Engineer: A lone tryptophan sits in a loop at the site on our target, a DUF4830 domain-containing protein from Planctomycetia. The target sequence is: MPLVALAGCGESVNNDEAIARVNSVNIQRLANLYFTYQTKNEWRGPADEAEFKGFIRSYNPQKLTRIGVDPQAIDALFTSERDGQPFKIRYSVRGSAMGSSEPVVFESVGVDGKRQIGLLNMTQTEVDAAEYDSLWASGTPSTNPPRGY

The starting design, a 64-residue minibinder, is: MAEDDDDDPDDLLMRFNVYVQEWQTGRPPSPKVLRVAKKIARKIIREFDLGPDSYERLERFIKA

This is the structural model for those sequences.
């Protein structure tokens, strides 16, 4: 069975689909924009919410729209769709081009006793209260890179 | 159009992280996708001032 049924192999990837997959909810969008801030600021995270919002407001509005952010409603980006509460954000976190597992965006309340945490690699994990407090206080405890992937 | 081209640094890193995330979550990439991800990783090494952990991880990814 031939693996290549269509021409079009010249295009490397469907960029719009890839971007949409990691920008479906605000916790992902904030992790993405936090990472984007880092790429433009010597891998340092924003120092506080005012600085982070200022960066986002000055960012290219076409790129914001592409990731599902309304440039006219930046404050709304900072609210979890799941619990309706403002996120807590760990500021001044240092980043990495390989999509660090460092936690940066934290749901305040969560759903059914479980809160989501957004990581700099644009994934999220759902945690219990003890793990939440540990990650908020000191960040990701693991120092090992992912194996094999 | 011009803002969405393959050379936009913001898009390069975002696209690469999508592939790494999908691979880390147990979705093995097709050979075509893996080839593209390795090309992007090499471009990231050339164009960004990376920390030492990022260089090492990207080099291992490219050689895998």
């Amino acid at each position: 069975m031939p693996l290549v049924a269509l021409a079009g192999c010249g295009e490397s990837v469907n960029n719009d689909e890839a971007i949409a997959r990691v920008n479906s909810v605000n916790i992902q969008r904030l992790a993405n924009l936090y990472f984007t801030y880092q790429t433009k600021n010597e891998w340092r995270g924003p120092a506080d919410e005012a600085e982070f919002k200022g960066f986002i407001r000055s960012y290219n509005p076409q790129k914001l729209t592409r990731i599902g952010v309304d440039p006219q409603a930046i404050d709304a980006l900072f609210t979890s769709e799941r619990d309706g509460q403002p996120f807590k954000i760990r500021y001044s976190v240092r980043g990495s081009a390989m999509g660090s597992s460092e936690p940066v965006v934290f749901e305040s309340v969560g759903v059914d006793g479980k809160r989501q945490i957004g990581l700099l690699n644009m994934t999220q994990t759902e945690v219990d209260a003890a793990e939440y407090d540990s990650l908020w206080a000191s960040g990701t405890p693991s120092t090992n890179p992912p194996r094999g992937y | 159009m011009a803002e969405d081209d393959d050379d936009d640094p913001d898009d390069l890193l975002m696209r690469f992280n999508v592939y790494v995330q999908e691979w880390q979550t147990g979705r093995p990439p097709s050979p075509k996708v893996l080839r593209v991800a390795k090309k992007i990783a090499r471009k990231i090494i050339r164009e960004f001032d990376l920390g030492p952990d990022s260089y090492e991880r990207l080099e291992r990814f490219i050689k895998a």

Analyst: Every structure and outcome here is a computed prediction, untested by experiment.

Engineer: Take the binder with valine in place of Arg27, serine in place of Pro29 and asparagine in place of Ser54. Is it an improvement?

Analyst: Yes, a predicted improvement, and it becomes the incumbent. The start has no reliable bound arrangement. Now Asn54, in the third helix, rests on target Ala97 and hydrogen-bonds to its backbone, as a longer amide side chain can. The other two changes lie in a loop without lasting target contact, and credit can't be divided.

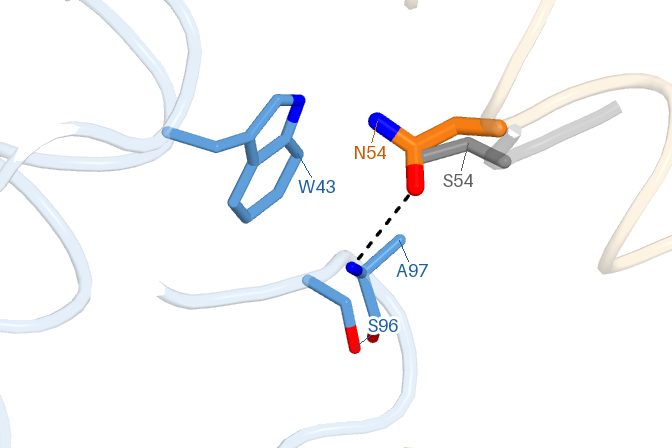
Asparagine in place of Ser54 near target Trp43, Ser96 and Ala97, with old side chains gray, new ones orange and target residues blue. These views use one predicted model apiece and draw its polar contacts as dashes; the text follows the consensus of the predictions, so the two can differ.

Engineer: Does binding rise with valine in place of Leu13 and tyrosine in place of Phe16?

Analyst: No, predicted binding falls. In the incumbent's first helix, Leu13 lies against target Phe35 and Thr39, and Phe16 against target Met98. The mutant has no dependable placement. Shortening the leucine or adding a hydroxyl to the ring may spoil these nonpolar fits.

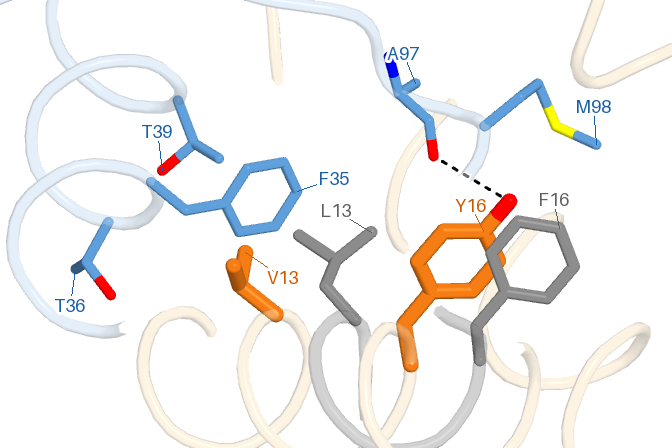
Valine in place of Leu13 and tyrosine in place of Phe16, with target Phe35, Thr39 and Met98.

Engineer: True or false: isoleucine in place of Ala2 with arginine in place of Pro31 favors binding.

Analyst: True, by a large predicted margin, so both carry forward. Neither the loop position 2 nor the second-helix position 31 holds a target contact before or after, leaving the gain's size unexplained. Elsewhere, binder Leu13 reaches target Ala97 and binder Arg57 reaches target Ser96.

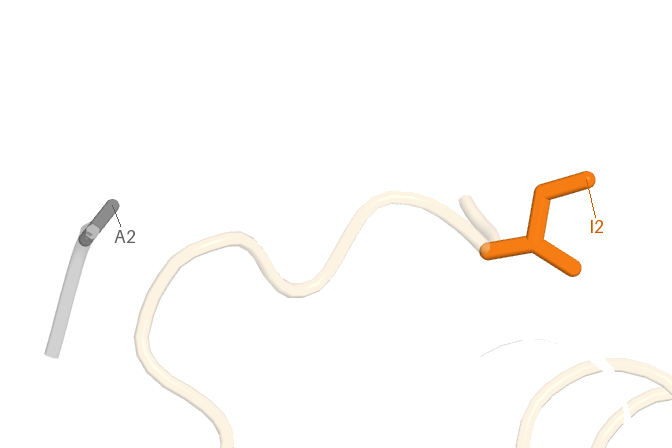
Isoleucine in place of Ala2, with no target residue close enough to draw.

Engineer: With leucine in place of Arg15, methionine in place of Tyr19 and tyrosine in place of Trp23, I claim binding stays about equal.

Analyst: True, about equal as modelled, so the incumbent stays. Along the first helix, Leu15 keeps arginine's packing against target Asn15 and Ile19 but cannot keep its hydrogen bond. Met19 trades tyrosine's contacts with target Val13, Asn15 and Ala18 for target Leu3, and Tyr23 loses a faint touch on target Tyr149. The binder shifts, perhaps compensating.

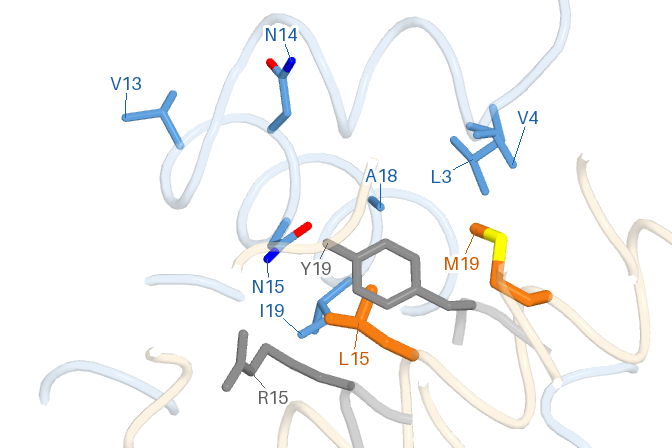
Methionine in place of Tyr19 and leucine in place of Arg15, with target Leu3, Asn15 and Ile19.

Engineer: Is asparagine in place of Met1 with leucine in place of Glu22 an improvement?

Analyst: Yes, a predicted improvement, and the new incumbent. First-helix Glu22 forms a salt bridge with target Arg21; leucine instead nestles against target Ala18, Arg21 and Val22, a patch whose hydrocarbon probably suits it. At the previously unengaged terminus, Asn1 hydrogen-bonds through its backbone to target Asn15. Either change could contribute.

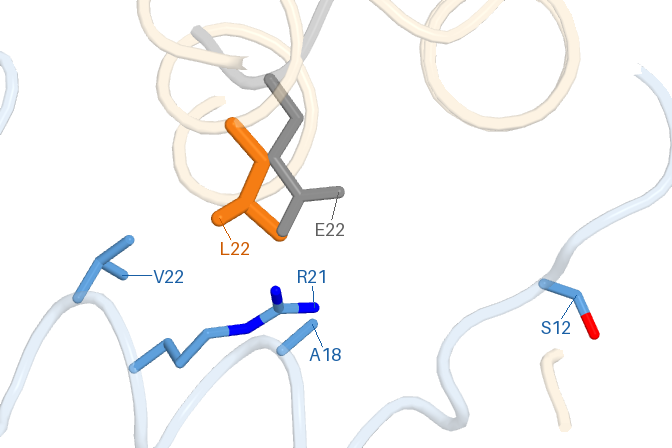
Leucine in place of Glu22, with target Ala18, Arg21 and Val22.

Engineer: Determine whether binding rises with leucine in place of Arg15, proline in place of Gly51 and tyrosine in place of Arg57.

Analyst: No, it falls in the prediction. Leu15 still meets target Ile19, and Pro51 adds a loop contact with target Trp43. But third-helix Tyr57 keeps only Met98 of arginine's target partners, Ser96 and Met98, and binder Asn17 loses its hydrogen bond to the target's Ala97 backbone. A looser hold on that loop may be the cost.

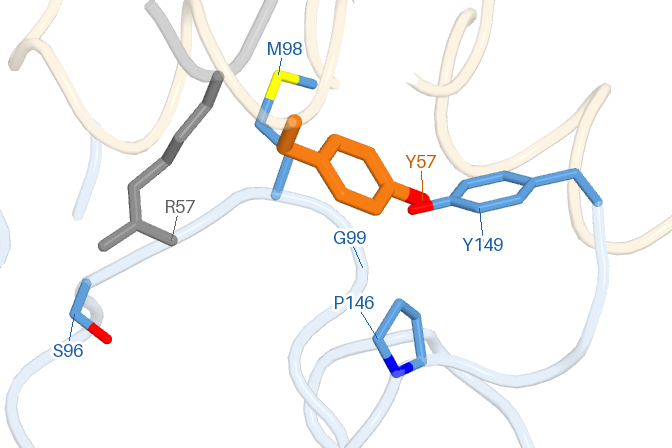
Tyrosine in place of Arg57, with target Ser96, Met98 and Gly99.

Engineer: True or false: tyrosine in place of both Leu13 and Pro28 favors binding.

Analyst: False; it is predicted to disfavor binding strongly. Tyr13 keeps leucine's contacts and adds target Trp43. In the loop, where proline only grazes target Leu6, Tyr28 hydrogen-bonds to target Glu17 and Arg21. Yet binder Asp6 and Asp10 lose salt bridges to target Arg66 and Lys63, so the added bulk may unsettle other contacts.

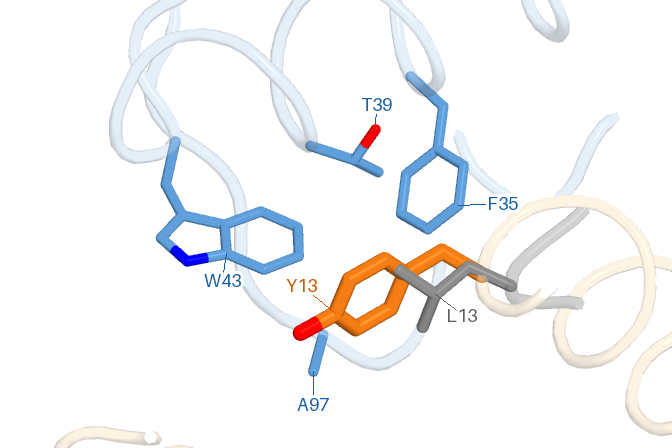
Tyrosine in place of Leu13, with target Phe35, Thr39, Trp43 and Ala97.

Engineer: Tyrosine in place of Phe48 with methionine in place of Leu58 leaves binding about equal. True or false?

Analyst: False; predicted binding is far worse. Loop position 48 has no stable target contact either way. In the third helix, Leu58 touches target Ala97, whereas the longer methionine meets target Met98. Binder Asn17 loses its backbone partners, target Ala97 and Gly99, which plausibly matters.

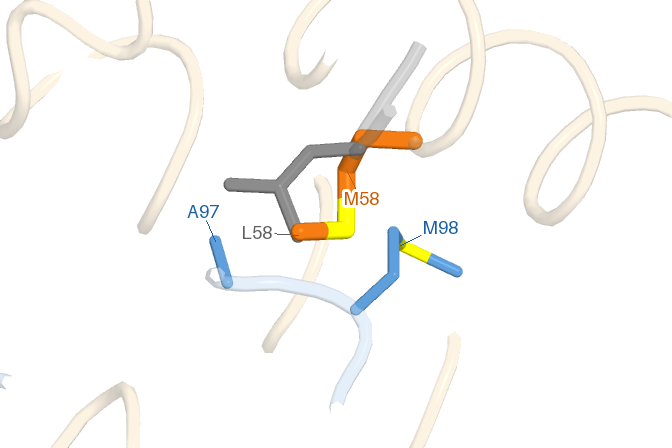
Methionine in place of Leu58, with target Ala97 and Met98.

Engineer: Is the mutant with asparagine in place of Leu13, isoleucine in place of Tyr19 and tyrosine in place of Leu22 an improvement?

Analyst: No, a large predicted step backward, with no convincing docking. These first-helix changes put a polar amide where leucine meets target Phe35, remove the hydroxyl available to target Asn15, and enlarge the side chain facing target Ala18 and Val22. Any could hurt.

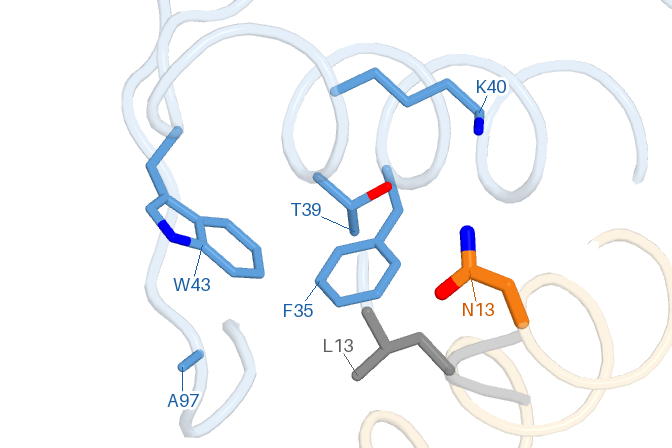
Asparagine in place of Leu13, with target Phe35, Thr39 and Ala97.

Engineer: Does binding rise with valine in place of each of Leu13, Pro28 and Arg31?

Analyst: No, computed binding falls sharply. Val13 keeps target Phe35 but swaps target Thr39 and Ala97 for Met98, while Val28 and Val31 make no lasting contact. The binder moves and loses packing on target Ile19. Valine may be too short to fill leucine's place.

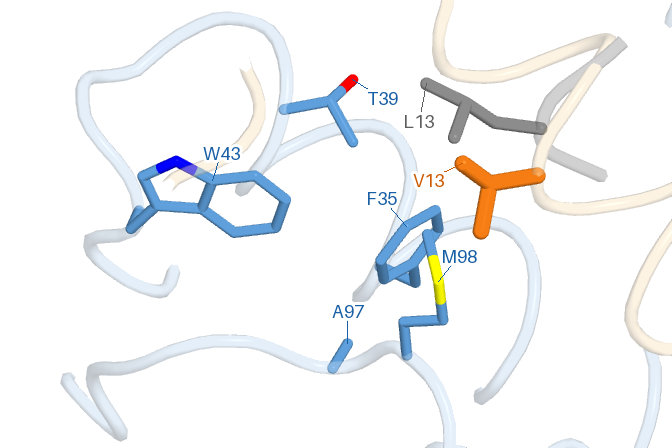
Valine in place of Leu13, with target Phe35, Thr39, Ala97 and Met98.

Engineer: True or false: phenylalanine in place of Arg15 with threonine in place of Gln24 favors binding.

Analyst: False; binding is expected to suffer badly. Both are in the first helix. Phe15 keeps target Ile19 and adds target Arg66, while Thr24 exchanges a brush with target Asn121 for packing on target Tyr149. Binder Asp6 loses its salt bridge to Arg66, possibly because the ring intrudes.

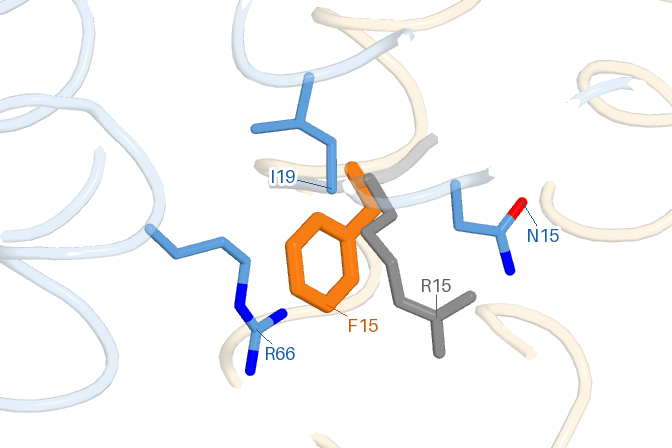
Phenylalanine in place of Arg15, with target Asn15, Ile19 and Arg66.

Engineer: I claim about equal binding with valine in place of Met14, methionine in place of Pro28 and tyrosine in place of Arg31.

Analyst: False; the mutant is predicted to bind far worse. First-helix Met14 contacts target Ile19, but the shorter valine meets target Phe35 and Thr36. Met28 reaches target Ala18 and Arg21; Tyr31 stays unengaged. The binder repositions, its aspartates gaining target Lys40 but losing bonds to target Tyr59, Lys63 and Arg66, apparently a poor trade.

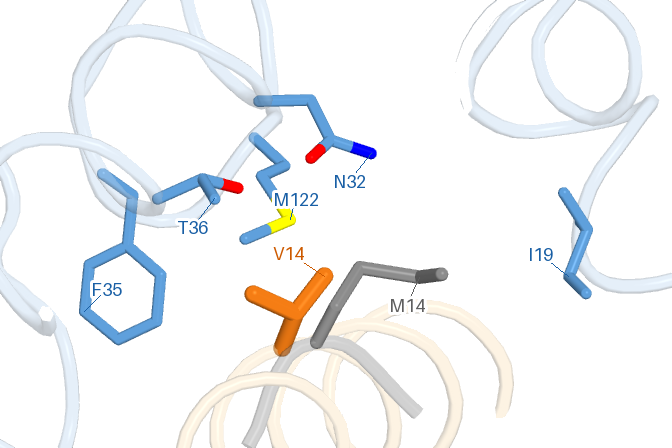
Valine in place of Met14, with target Ile19, Phe35 and Thr36.

Engineer: Is glutamate in place of Asp6 with lysine in place of Arg57 an improvement?

Analyst: No, it's predicted to be on par, and isn't kept. Loop residue Glu6 loses aspartate's salt bridge with target Arg66, while binder Asp10 gains one with target Lys40. Lys57, long and positive like arginine, retains target Ser96 and Met98 and hydrogen-bonds to the serine. Gains and losses may cancel.

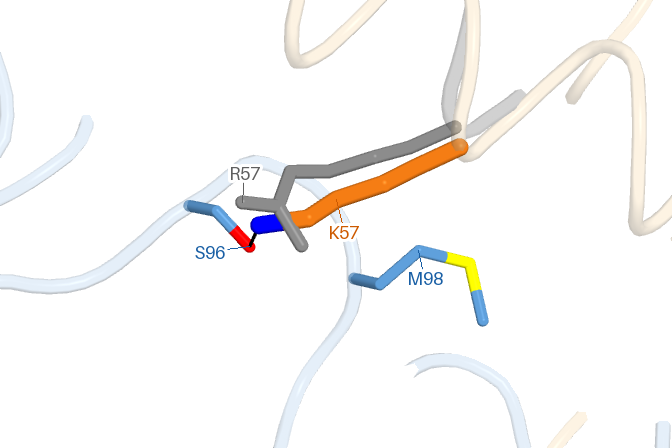
Lysine in place of Arg57, with target Ser96 and Met98.

Engineer: Determine whether binding rises with lysine in place of Leu13 and glycine in place of Arg31.

Analyst: No, predicted binding falls steeply, and no trustworthy complex emerges. Lysine brings a charge to leucine's largely nonpolar niche by target Phe35 and Ala97. Arg31 has no target contact to lose, but glycine could loosen its helix.

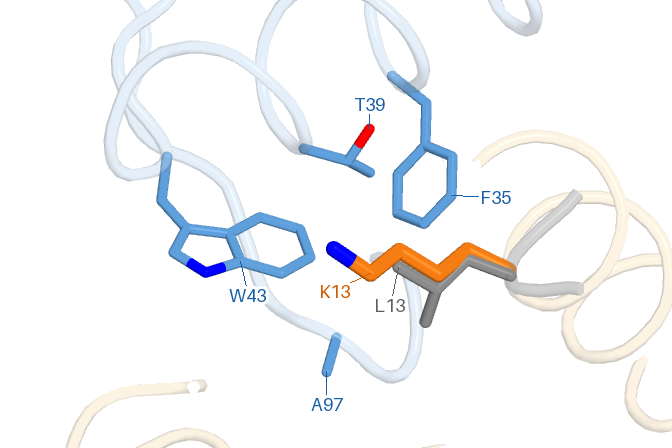
Lysine in place of Leu13, with target Phe35, Thr39, Trp43 and Ala97.

Engineer: True or false: glutamate in place of Asp6 with glutamine in place of Phe61 favors binding.

Analyst: False; the prediction is far worse, with the placement uncertain. Glu6 is tolerated alongside Lys57, so suspicion falls on the third helix, where a polar amide replaces the ring that lies against target Met98.

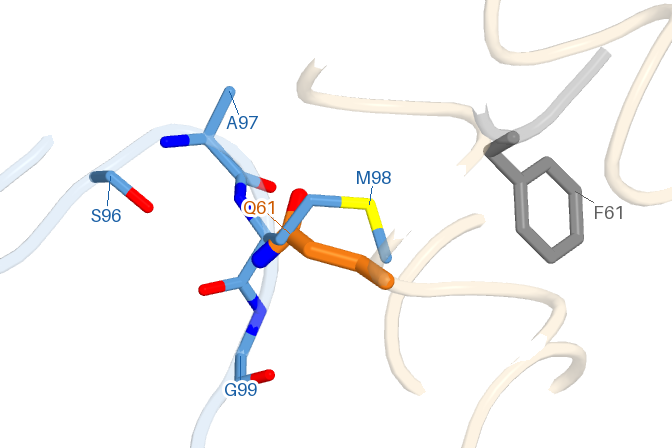
Glutamine in place of Phe61, overlaid on the incumbent's pose, with target Ala97 and Met98.

Engineer: With glutamate in place of Asp8, glutamine in place of Val18 and phenylalanine in place of Arg57, binding stays about equal. True or false?

Analyst: False; modelled binding is far worse, without a credible binding mode. In the incumbent, loop residue Asp8 pairs with target Lys63, and Arg57 lies along target Ser96 and Met98. First-helix Val18 sits among target Ala18, Ile19, Val22 and Met122, a greasy pocket probably ill suited to glutamine, though no change is isolated.

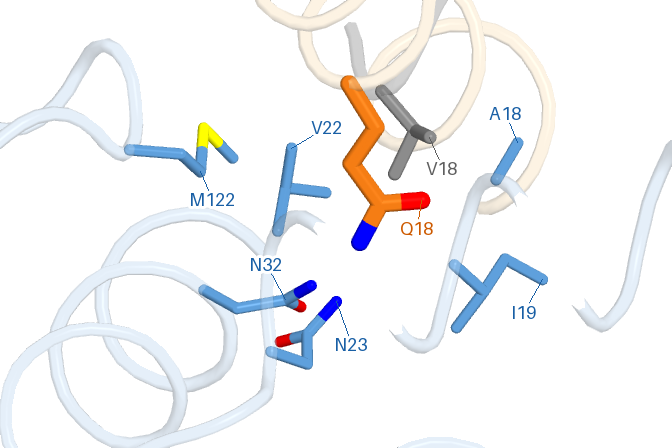
Glutamine in place of Val18, with target Ala18, Ile19, Val22 and Met122.

Engineer: Which design is best overall?

Analyst: The incumbent carrying Asn1, Ile2, Leu22, Val27, Ser29, Arg31 and Asn54, predicted to bind far better than the start, with a confidently modelled interface: NIEDDDDDPDDLLMRFNVYVQLWQTGVPSSRKVLRVAKKIARKIIREFDLGPDNYERLERFIKA

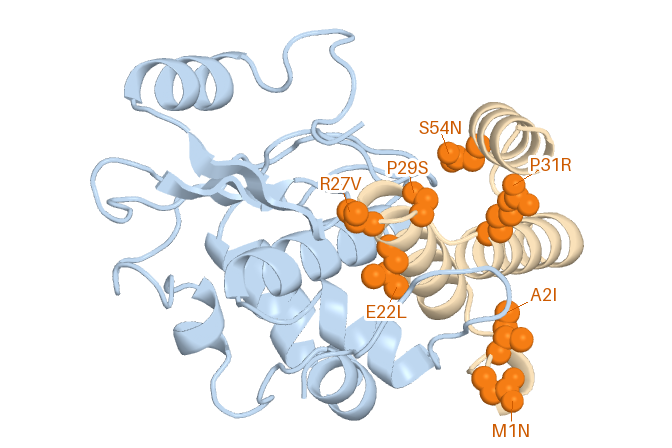
The final complex, target pale blue and binder pale orange, with side chains that differ from the start as orange spheres.

Engineer: What does this target want from a binder?

Analyst: The predictions favor a nonpolar face on the first helix: Leu13 against target Phe35, Thr39 and Ala97, and Met14, Val18 and Leu22 along the target helix bearing Ile19 and Val22. Around the target's Ala97 and Met98, they favor hydrophobic binder residues Phe16, Leu58 and Phe61, amides at 17 and 54 to bond with the backbone, and arginine or lysine at 57. Binder aspartates at 6, 8, 10 and 11 complement target Lys63 and Arg66, though the bridge from 6 appears dispensable.

Because the changes come in groups, the cautions are inferences. The predictions argue against replacing Leu13 with anything smaller, bulkier or polar, against polar side chains at 18 and 61, and against aromatic rings at 15 and 57.